Interface edits in a nanobody designed against a Streptomyces DUF7660 family protein

Target, the DUF7660 family protein or possibly one domain of it: MSSPLRADESIAGQEAFVAFLTRLTEDYRQRGEEWESPTLEQFLEALAAWVADAGPSWYERYQGETLPPGGNWTYFAQALMAATLYE

Starting nanobody: QVQLQESGGGLVQAGGSLRLSCAASGITISKHSMAWYRQTPGKQRERIAIIYRDGSTEYVDSVKGRFTISRDDAKNTMYLQMNSLIPEDTAVYYCNLNSYRRGVSGPFWGRGTQVTVSS

Predicted starting complex, target first:
Amino acid sequence: MSSPLRADESIAGQEAFVAFLTRLTEDYRQRGEEWESPTLEQFLEALAAWVADAGPSWYERYQGETLPPGGNWTYFAQALMAATLYE
Amino acid sequence: QVQLQESGGGLVQAGGSLRLSCAASGITISKHSMAWYRQTPGKQRERIAIIYRDGSTEYVDSVKGRFTISRDDAKNTMYLQMNSLIPEDTAVYYCNLNSYRRGVSGPFWGRGTQVTVSS
Repeated sequence: MSSPLRADESIAGQEAFVAFLTRLTEDYRQRGEEWESPTLEQFLEALAAWVADAGPSWYERYQGETLPPGGNWTYFAQALMAATLYE
Repeated sequence: QVQLQESGGGLVQAGGSLRLSCAASGITISKHSMAWYRQTPGKQRERIAIIYRDGSTEYVDSVKGRFTISRDDAKNTMYLQMNSLIPEDTAVYYCNLNSYRRGVSGPFWGRGTQVTVSS
């Protein structure tokens, strides 16, 4: 079963980000019980933890550039994807 | 310390086969997705195969039907069986593991192994 986001995928703009969110929603519908943090509270906590712990360096290693101070669509998608897995 | 070590690369005639191995230490591979990437000089690394935590796999079109990714959890090792090799498969092949575990987060990469396919 394919992942909603490839680790090296770039998300260029709003339409691509909405498409990613649609894939993520469908992943939850099909496999949400397999997410590490399937409740809203758990998901939000995991999202915050990953962003604090690992996010910018993860972005840099896959994208080959420093994360902009305000982030970008690619980074936001990476963070949402990581929140489903971050344990 | 997570380490990934590729082996099995080398020189092979077109039409031949190679099996690459990626031995992992410091992390249990069965709990993570792992992938093979390849890179030729002057180009970006390309993910060519991935195996997910649930054992499902995906391949790029250029290797479908010729390459098979697998893993042996008892040996903590991932494999890439490469059949029907063509000169365009010449590249450095990298093992990748993505960990989302706190304390050991991040993509991890091996050093790479050269595959050269002669015509």

The site combines the target's N-terminal loop (Ser2 to Asp8), helical residues including Arg31, Trp58, Arg61 and Tyr62, and its C-terminal Tyr86 and Glu87. The binder's CDR2 and framework meet the N-terminal loop, while CDR3 covers the surface from target Tyr62 to the C-terminus. Numbering is sequential along each chain and follows no antibody scheme. All structures and binding outcomes here are computed rather than measured.

1. The first trial applies D54W/R101K/S105P to the starting nanobody. In CDR2, Asp54 forms a salt bridge with target Arg31; in CDR3, Arg101 forms one with target Glu87, and Ser105 grazes target Ala54 and Tyr86. After these edits, the binder shows a predicted gain in affinity and becomes the working design. Trp54 lies against target Ser3 and Arg31 and hydrogen-bonds to the backbone of target Met1. Lys101 touches target Glu87 without a salt bridge, and Pro105 rests on target Ala54. Added packing may outweigh the two lost charge pairs, but no single edit can be credited.

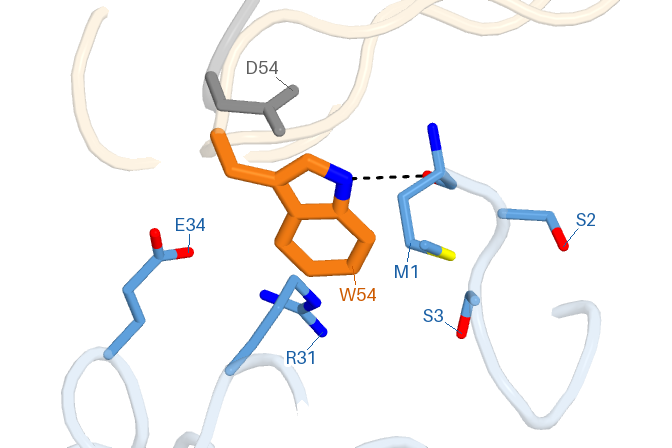
D54W, with the old side chain in gray, the new one in orange, and target Met1, Ser2, Ser3, Arg31 and Glu34 in blue. In every panel, a dashed line is a polar contact in that particular model; the description keeps to bonds found in a majority of the models.

2. N96D/G106M changes CDR3, where Asn96 hydrogen-bonds to target Tyr62 and Gly106 hardly reaches target Trp58 and Arg61. Relative to the working design, the pair makes a better predicted binder and is carried forward. Asp96 keeps the hydrogen bond and adds a salt bridge to target Arg61, while Met106 settles against target Trp58 and Arg61. A carboxylate beside the arginine and a flexible nonpolar chain over the indole plausibly both help.

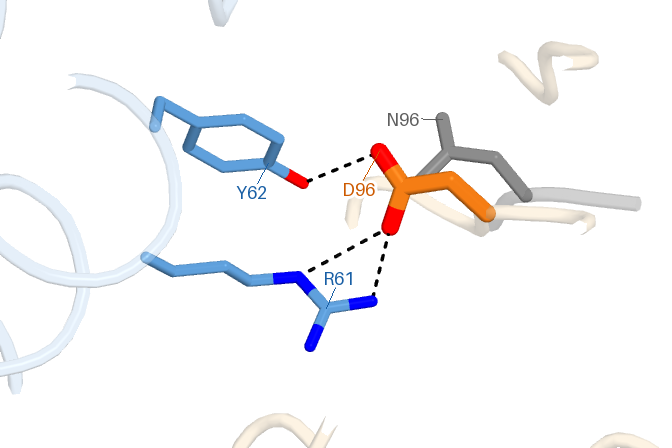
N96D beside target Arg61 and Tyr62.

3. Y52F/S99I alters CDR2 Tyr52, which rests on target Ser2 and Ser3, and CDR3 Ser99, which skims target Trp58. In modelled binding, the advantage goes to the variant, which becomes the working design. Phe52 retains target Ser3, Ile99 still only skims the tryptophan, and binder Met106 now also reaches target Tyr62. Both edits remove a hydroxyl, but these small contact changes do not clearly explain the gain.

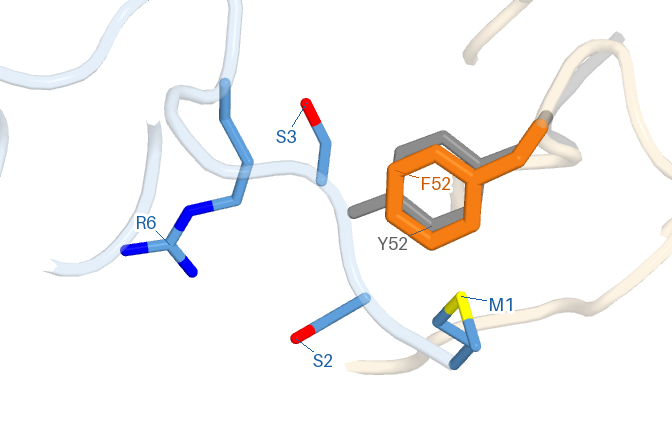
Y52F beside target Met1, Ser2, Ser3 and Arg6.

4. W54D/Y100F replaces Trp54, which covers target Met1 to Ser3 and Arg31, and CDR3 Tyr100, which sits among target Trp58, Ala82, Leu85 and Tyr86. Predicted affinity turns out essentially unchanged, and neither edit is kept. Asp54 only brushes target Met1. Phe100 preserves the tyrosine's contacts, including a backbone hydrogen bond with target Glu87, and adds target Met81. Either both edits matter little, or better packing at 100 offsets the loss at 54.

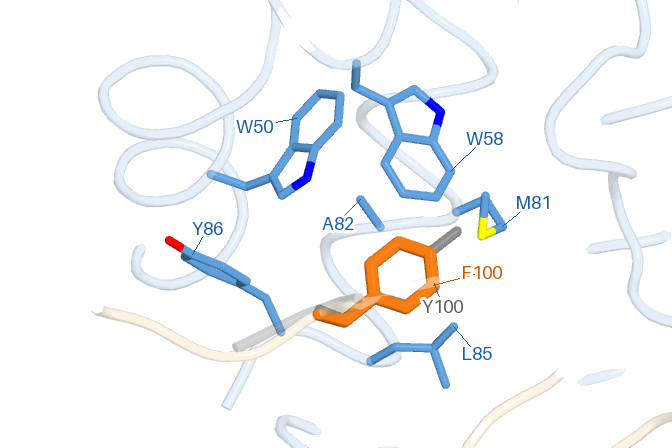
Y100F among target Trp50, Trp58, Met81, Ala82, Leu85 and Tyr86.

5. D96N/Y100F pairs the same ring edit with neutralizing Asp96, the partner of target Arg61 and Tyr62. The computed outcome against the working design is a large loss. No reliable bound arrangement emerges. Since Y100F is tolerated in trial 4, the missing charge is the likelier cause, although earlier designs accommodate Asn96.

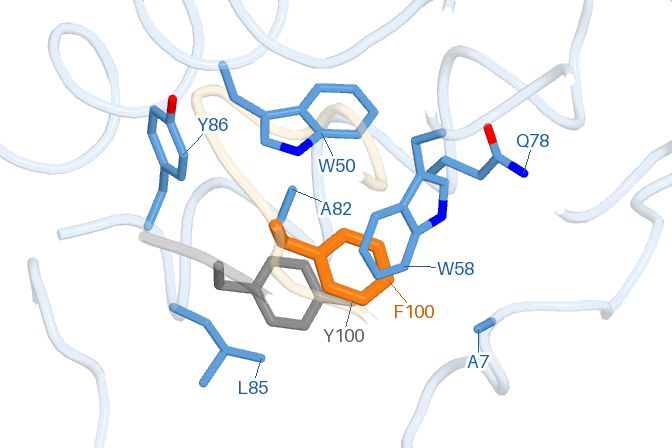
Y100F overlaid on the earlier pose, near target Trp58, Ala82, Leu85 and Tyr86.

6. D96E/F108Y lengthens the acid facing target Arg61 and Tyr62 and adds a hydroxyl to CDR3 Phe108, which grazes the same arginine. If tested, the variant is expected to fall far behind the working design. Its placement on the target is uncertain. Position 96 may need aspartate's length as well as its charge, though F108Y could contribute.

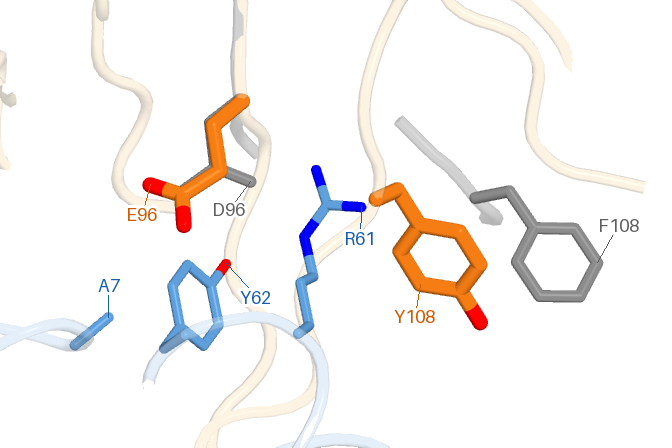
D96E/F108Y overlaid on the earlier pose, near target Ala7, Arg61 and Tyr62.

7. F52G/D96F removes the ring resting on target Ser3 and puts one in place of the acid that engages target Arg61 and Tyr62. After these edits, the binder shows a steep predicted loss relative to the working design. It has no dependable pose, and lost packing, lost charge or added bulk could each be responsible.

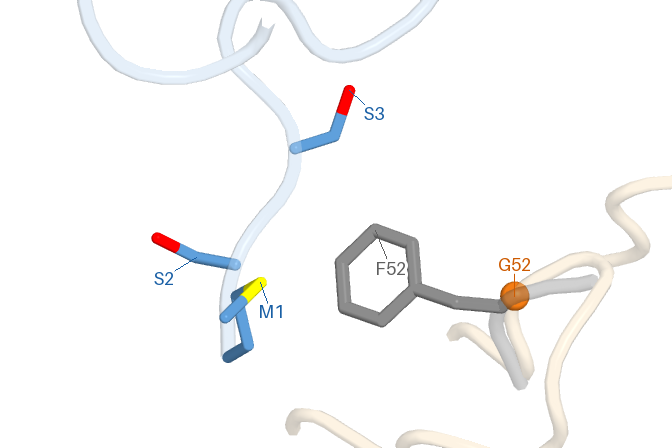
F52G overlaid on the earlier pose, near target Met1, Ser2 and Ser3.

8. R53S/E58V changes CDR2, where Arg53 leans on target Leu85 and Glu58 forms a salt bridge with target Arg6. Relative to the working design, this makes a much poorer predicted binder. The complex is too uncertain to assign contacts. Valine cannot pair with arginine and serine has little reach, so either edit may remove needed support.

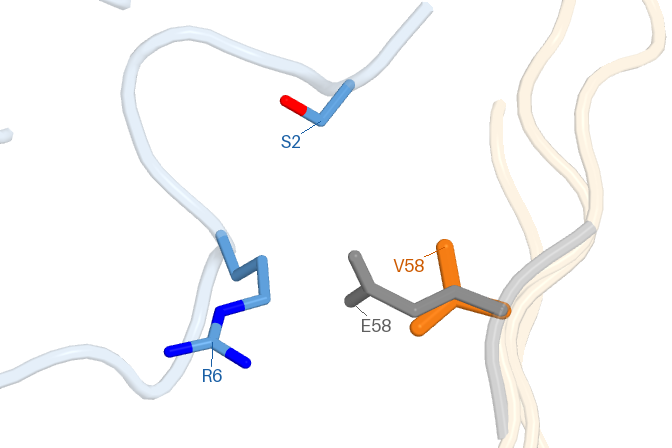
E58V overlaid on the earlier pose, near target Ser2 and Arg6.

9. D96E/P107D edits two CDR3 partners of target Arg61: Asp96, which forms the salt bridge, and Pro107, whose backbone hydrogen-bonds to it. The modelled advantage lies with the working design by a wide margin. The variant cannot be placed reliably. Extra acid near the arginine apparently does not compensate for a longer side chain at 96 or the loss of proline's rigidity.

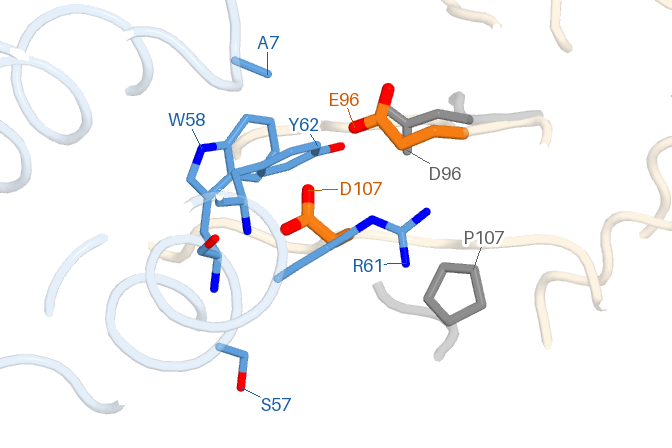
D96E/P107D overlaid on the earlier pose, near target Trp58, Arg61 and Tyr62.

10. F52L/I99W/R102V replaces Phe52 on target Ser3, Ile99 at the edge of target Trp58, and CDR3 Arg102 on target Tyr86. Predicted affinity turns out far lower than the working design's. Leu52 shifts to target Ser2, and Val102 makes only glancing contacts. Trp99 spreads across target Leu5, Ala7, Trp58 and the helix around Met81, but binder Asn98 loses its hold on target Trp58 and Tyr62. The indole may gain its contacts at its neighbors' expense, though the other edits could share the blame.

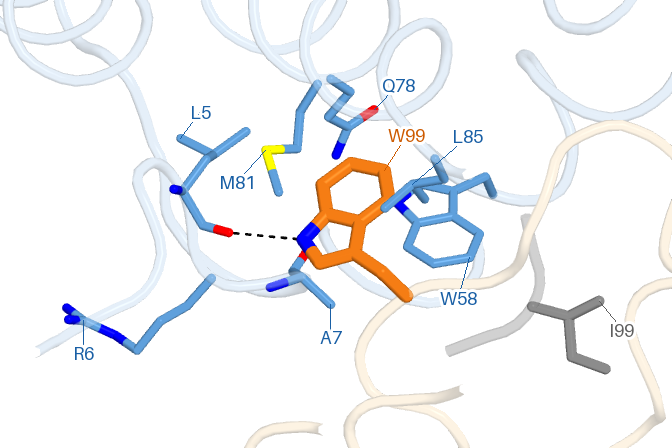
I99W, with the old binder overlaid on the new pose, near target Leu5, Ala7, Trp58 and Met81.

11. R53N/I99S/M106G shortens Arg53 on target Leu85, Ile99 near target Trp58, and Met106, which spans target Trp58, Arg61 and Tyr62. The computed outcome against the working design is a heavy loss. All three new residues scarcely meet the target, and binder Asp96 loses its salt bridge. Met106 may both cover the aromatic patch and hold target Arg61 in position, but its effect is not isolated.

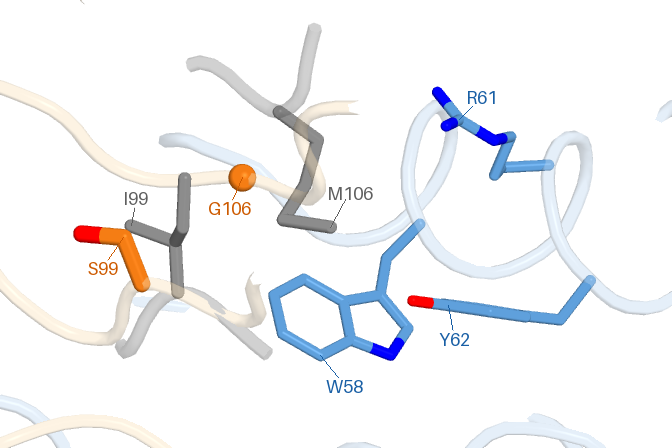
M106G/I99S beside target Trp58, Arg61 and Tyr62.

12. F52W/I99V/F108N changes Phe52 on target Ser3, along with Ile99 and Phe108, which lightly touch target Trp58 and Arg61, respectively. If tested, the variant is expected to come out about level with the working design, which is retained. Trp52 extends to target Ser2 and Arg6, while Val99 and Asn108 remain peripheral. These positions appear to allow some variety, and the broader contact brings no evident net benefit.

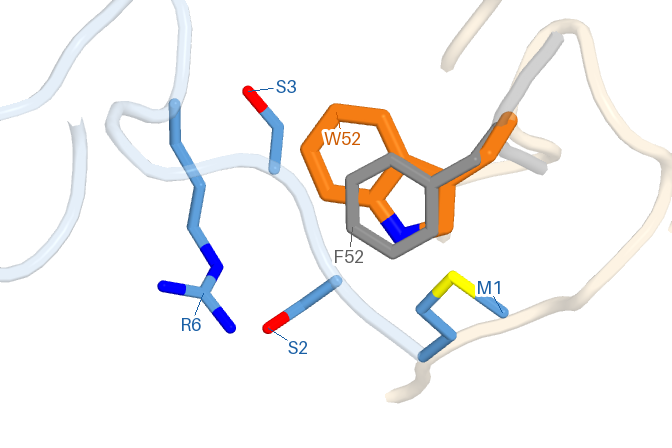
F52W beside target Met1, Ser2, Ser3 and Arg6.

13. E58F/I99L replaces the glutamate paired with target Arg6 and the isoleucine bordering target Trp58. After these edits, predicted affinity falls far below that of the working design. No trustworthy pose is found. As in trial 8, the salt bridge is a reasonable suspect, particularly since I99L is a conservative change at a marginal contact.

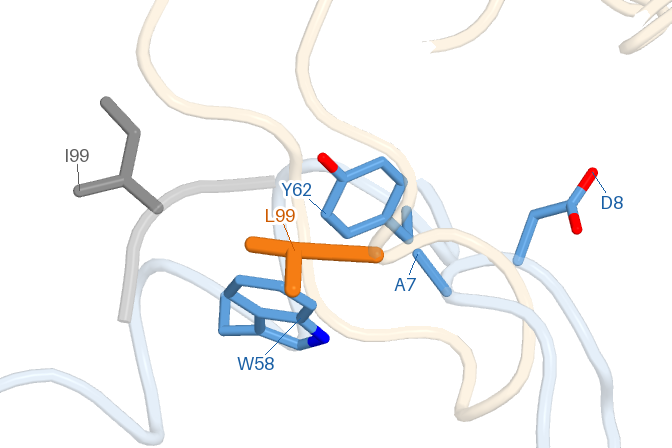
I99L overlaid on the earlier pose, near target Ala7, Asp8, Trp58 and Tyr62.

14. L97I/P107N alters CDR3 Leu97, which grazes target Tyr62, and Pro107, with its backbone bond to target Arg61. Relative to the working design, the pair makes a far weaker predicted binder. Its position on the target is unresolved. Neither original side chain packs much on the target, so altered branching or the loss of proline may act through loop shape.

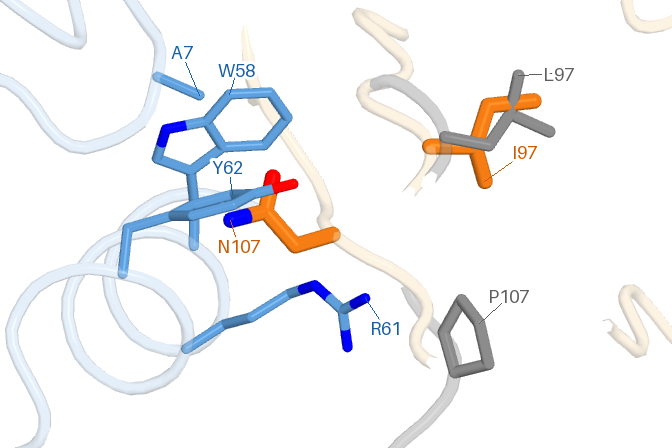
P107N/L97I overlaid on the earlier pose, near target Trp58, Arg61 and Tyr62.

15. R53H/D96I replaces Arg53 on target Leu85 and Asp96 at target Arg61 and Tyr62. Modelled binding strongly favors the working design. The variant yields no credible complex. Isoleucine can make neither of aspartate's polar interactions, which fits the other replacements at 96, although R53H may add to the cost.

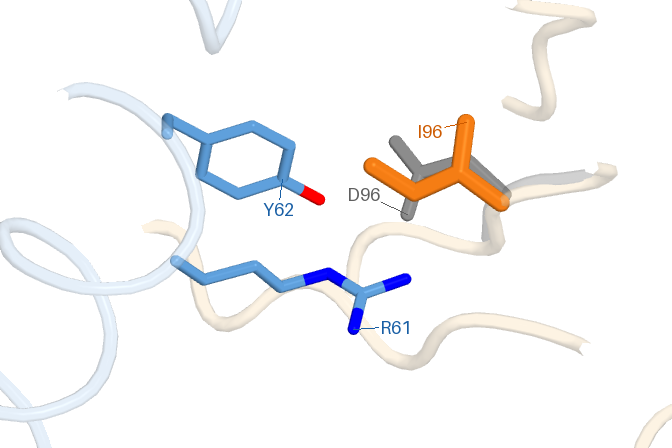
D96I overlaid on the earlier pose, near target Arg61 and Tyr62.

16. F52I/L97H exchanges the ring on target Ser3 and the leucine just touching target Tyr62. Predicted affinity turns out much lower than the working design's. New contacts cannot be assigned with confidence. Position 52 may prefer an aromatic ring, or a polar residue at 97 may unsettle the base of CDR3.

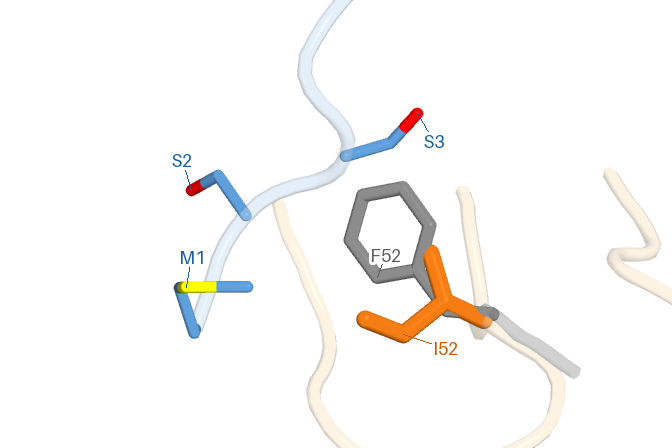
F52I beside target Met1, Ser2 and Ser3.

17. R53Y/R102M/P107W replaces Arg53, Arg102 and Pro107, which meet target Leu85, Tyr86 and Arg61, respectively. The computed outcome against the working design is a large loss. The binder adopts a different pose: Tyr53 hydrogen-bonds to target Asp27 and rests on target Gln30 and Arg31, Trp107 meets target Ala7, Asp8 and Tyr62, and Met102 has no steady partner. The bulky rings may be incompatible with the earlier arrangement.

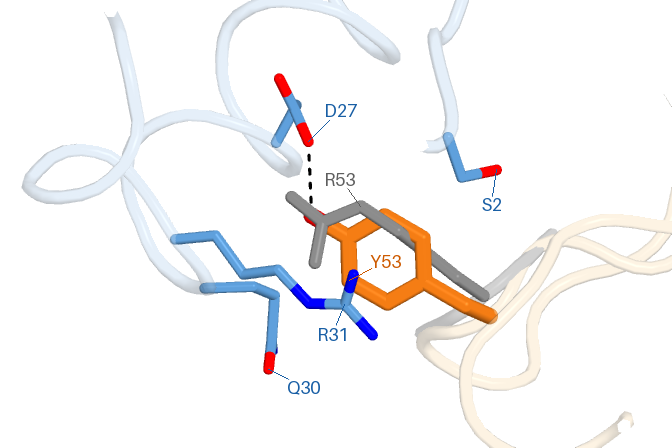
R53Y, with the old binder overlaid on the new pose, near target Asp27, Gln30 and Arg31.

The best design overall comes from trial 3. It carries Y52F/D54W/N96D/S99I/R101K/S105P/G106M, has a confidently modelled interface, and is predicted to bind far better than the start.

Final nanobody: QVQLQESGGGLVQAGGSLRLSCAASGITISKHSMAWYRQTPGKQRERIAIIFRWGSTEYVDSVKGRFTISRDDAKNTMYLQMNSLIPEDTAVYYCDLNIYKRGVPMPFWGRGTQVTVSS

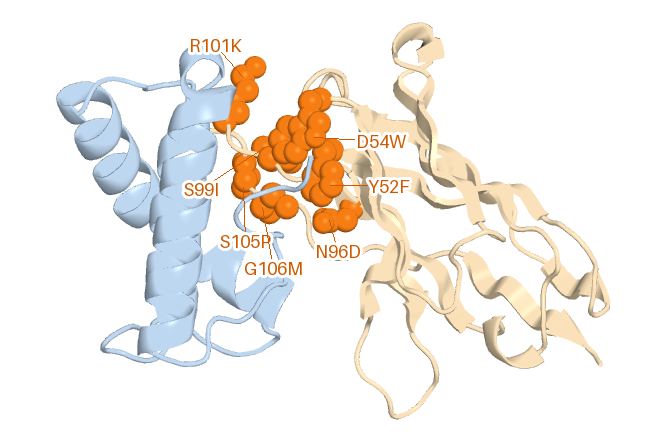
The whole final complex, with the target in pale blue, the binder in pale orange, and side chains that differ from the start as orange spheres.

The predictions favor a CDR3 that meets target Trp58, Arg61 and Tyr62 with a short acid at 96 and a flexible nonpolar side chain such as methionine at 106, supported by binder Asn98, Pro107 and framework Trp109. They also favor designs with tyrosine or phenylalanine at 100, set against target Trp58, Ala82, Leu85 and Tyr86. Along the target's N-terminal loop, the favored designs have an aromatic ring at binder position 52 and glutamate at 58, which can pair with target Arg6. Binder positions 54 and 108 appear more permissive, as does 99 for isoleucine or valine.

The predictions disfavor every variant that replaces binder Asp96, Glu58, Arg53, Leu97, Arg102, Met106 or Pro107, or removes the ring at 52. These edits always come in combination, so individual assignments remain inferences, with Asp96 the best supported. Large rings that add contacts while displacing existing ones are also best avoided.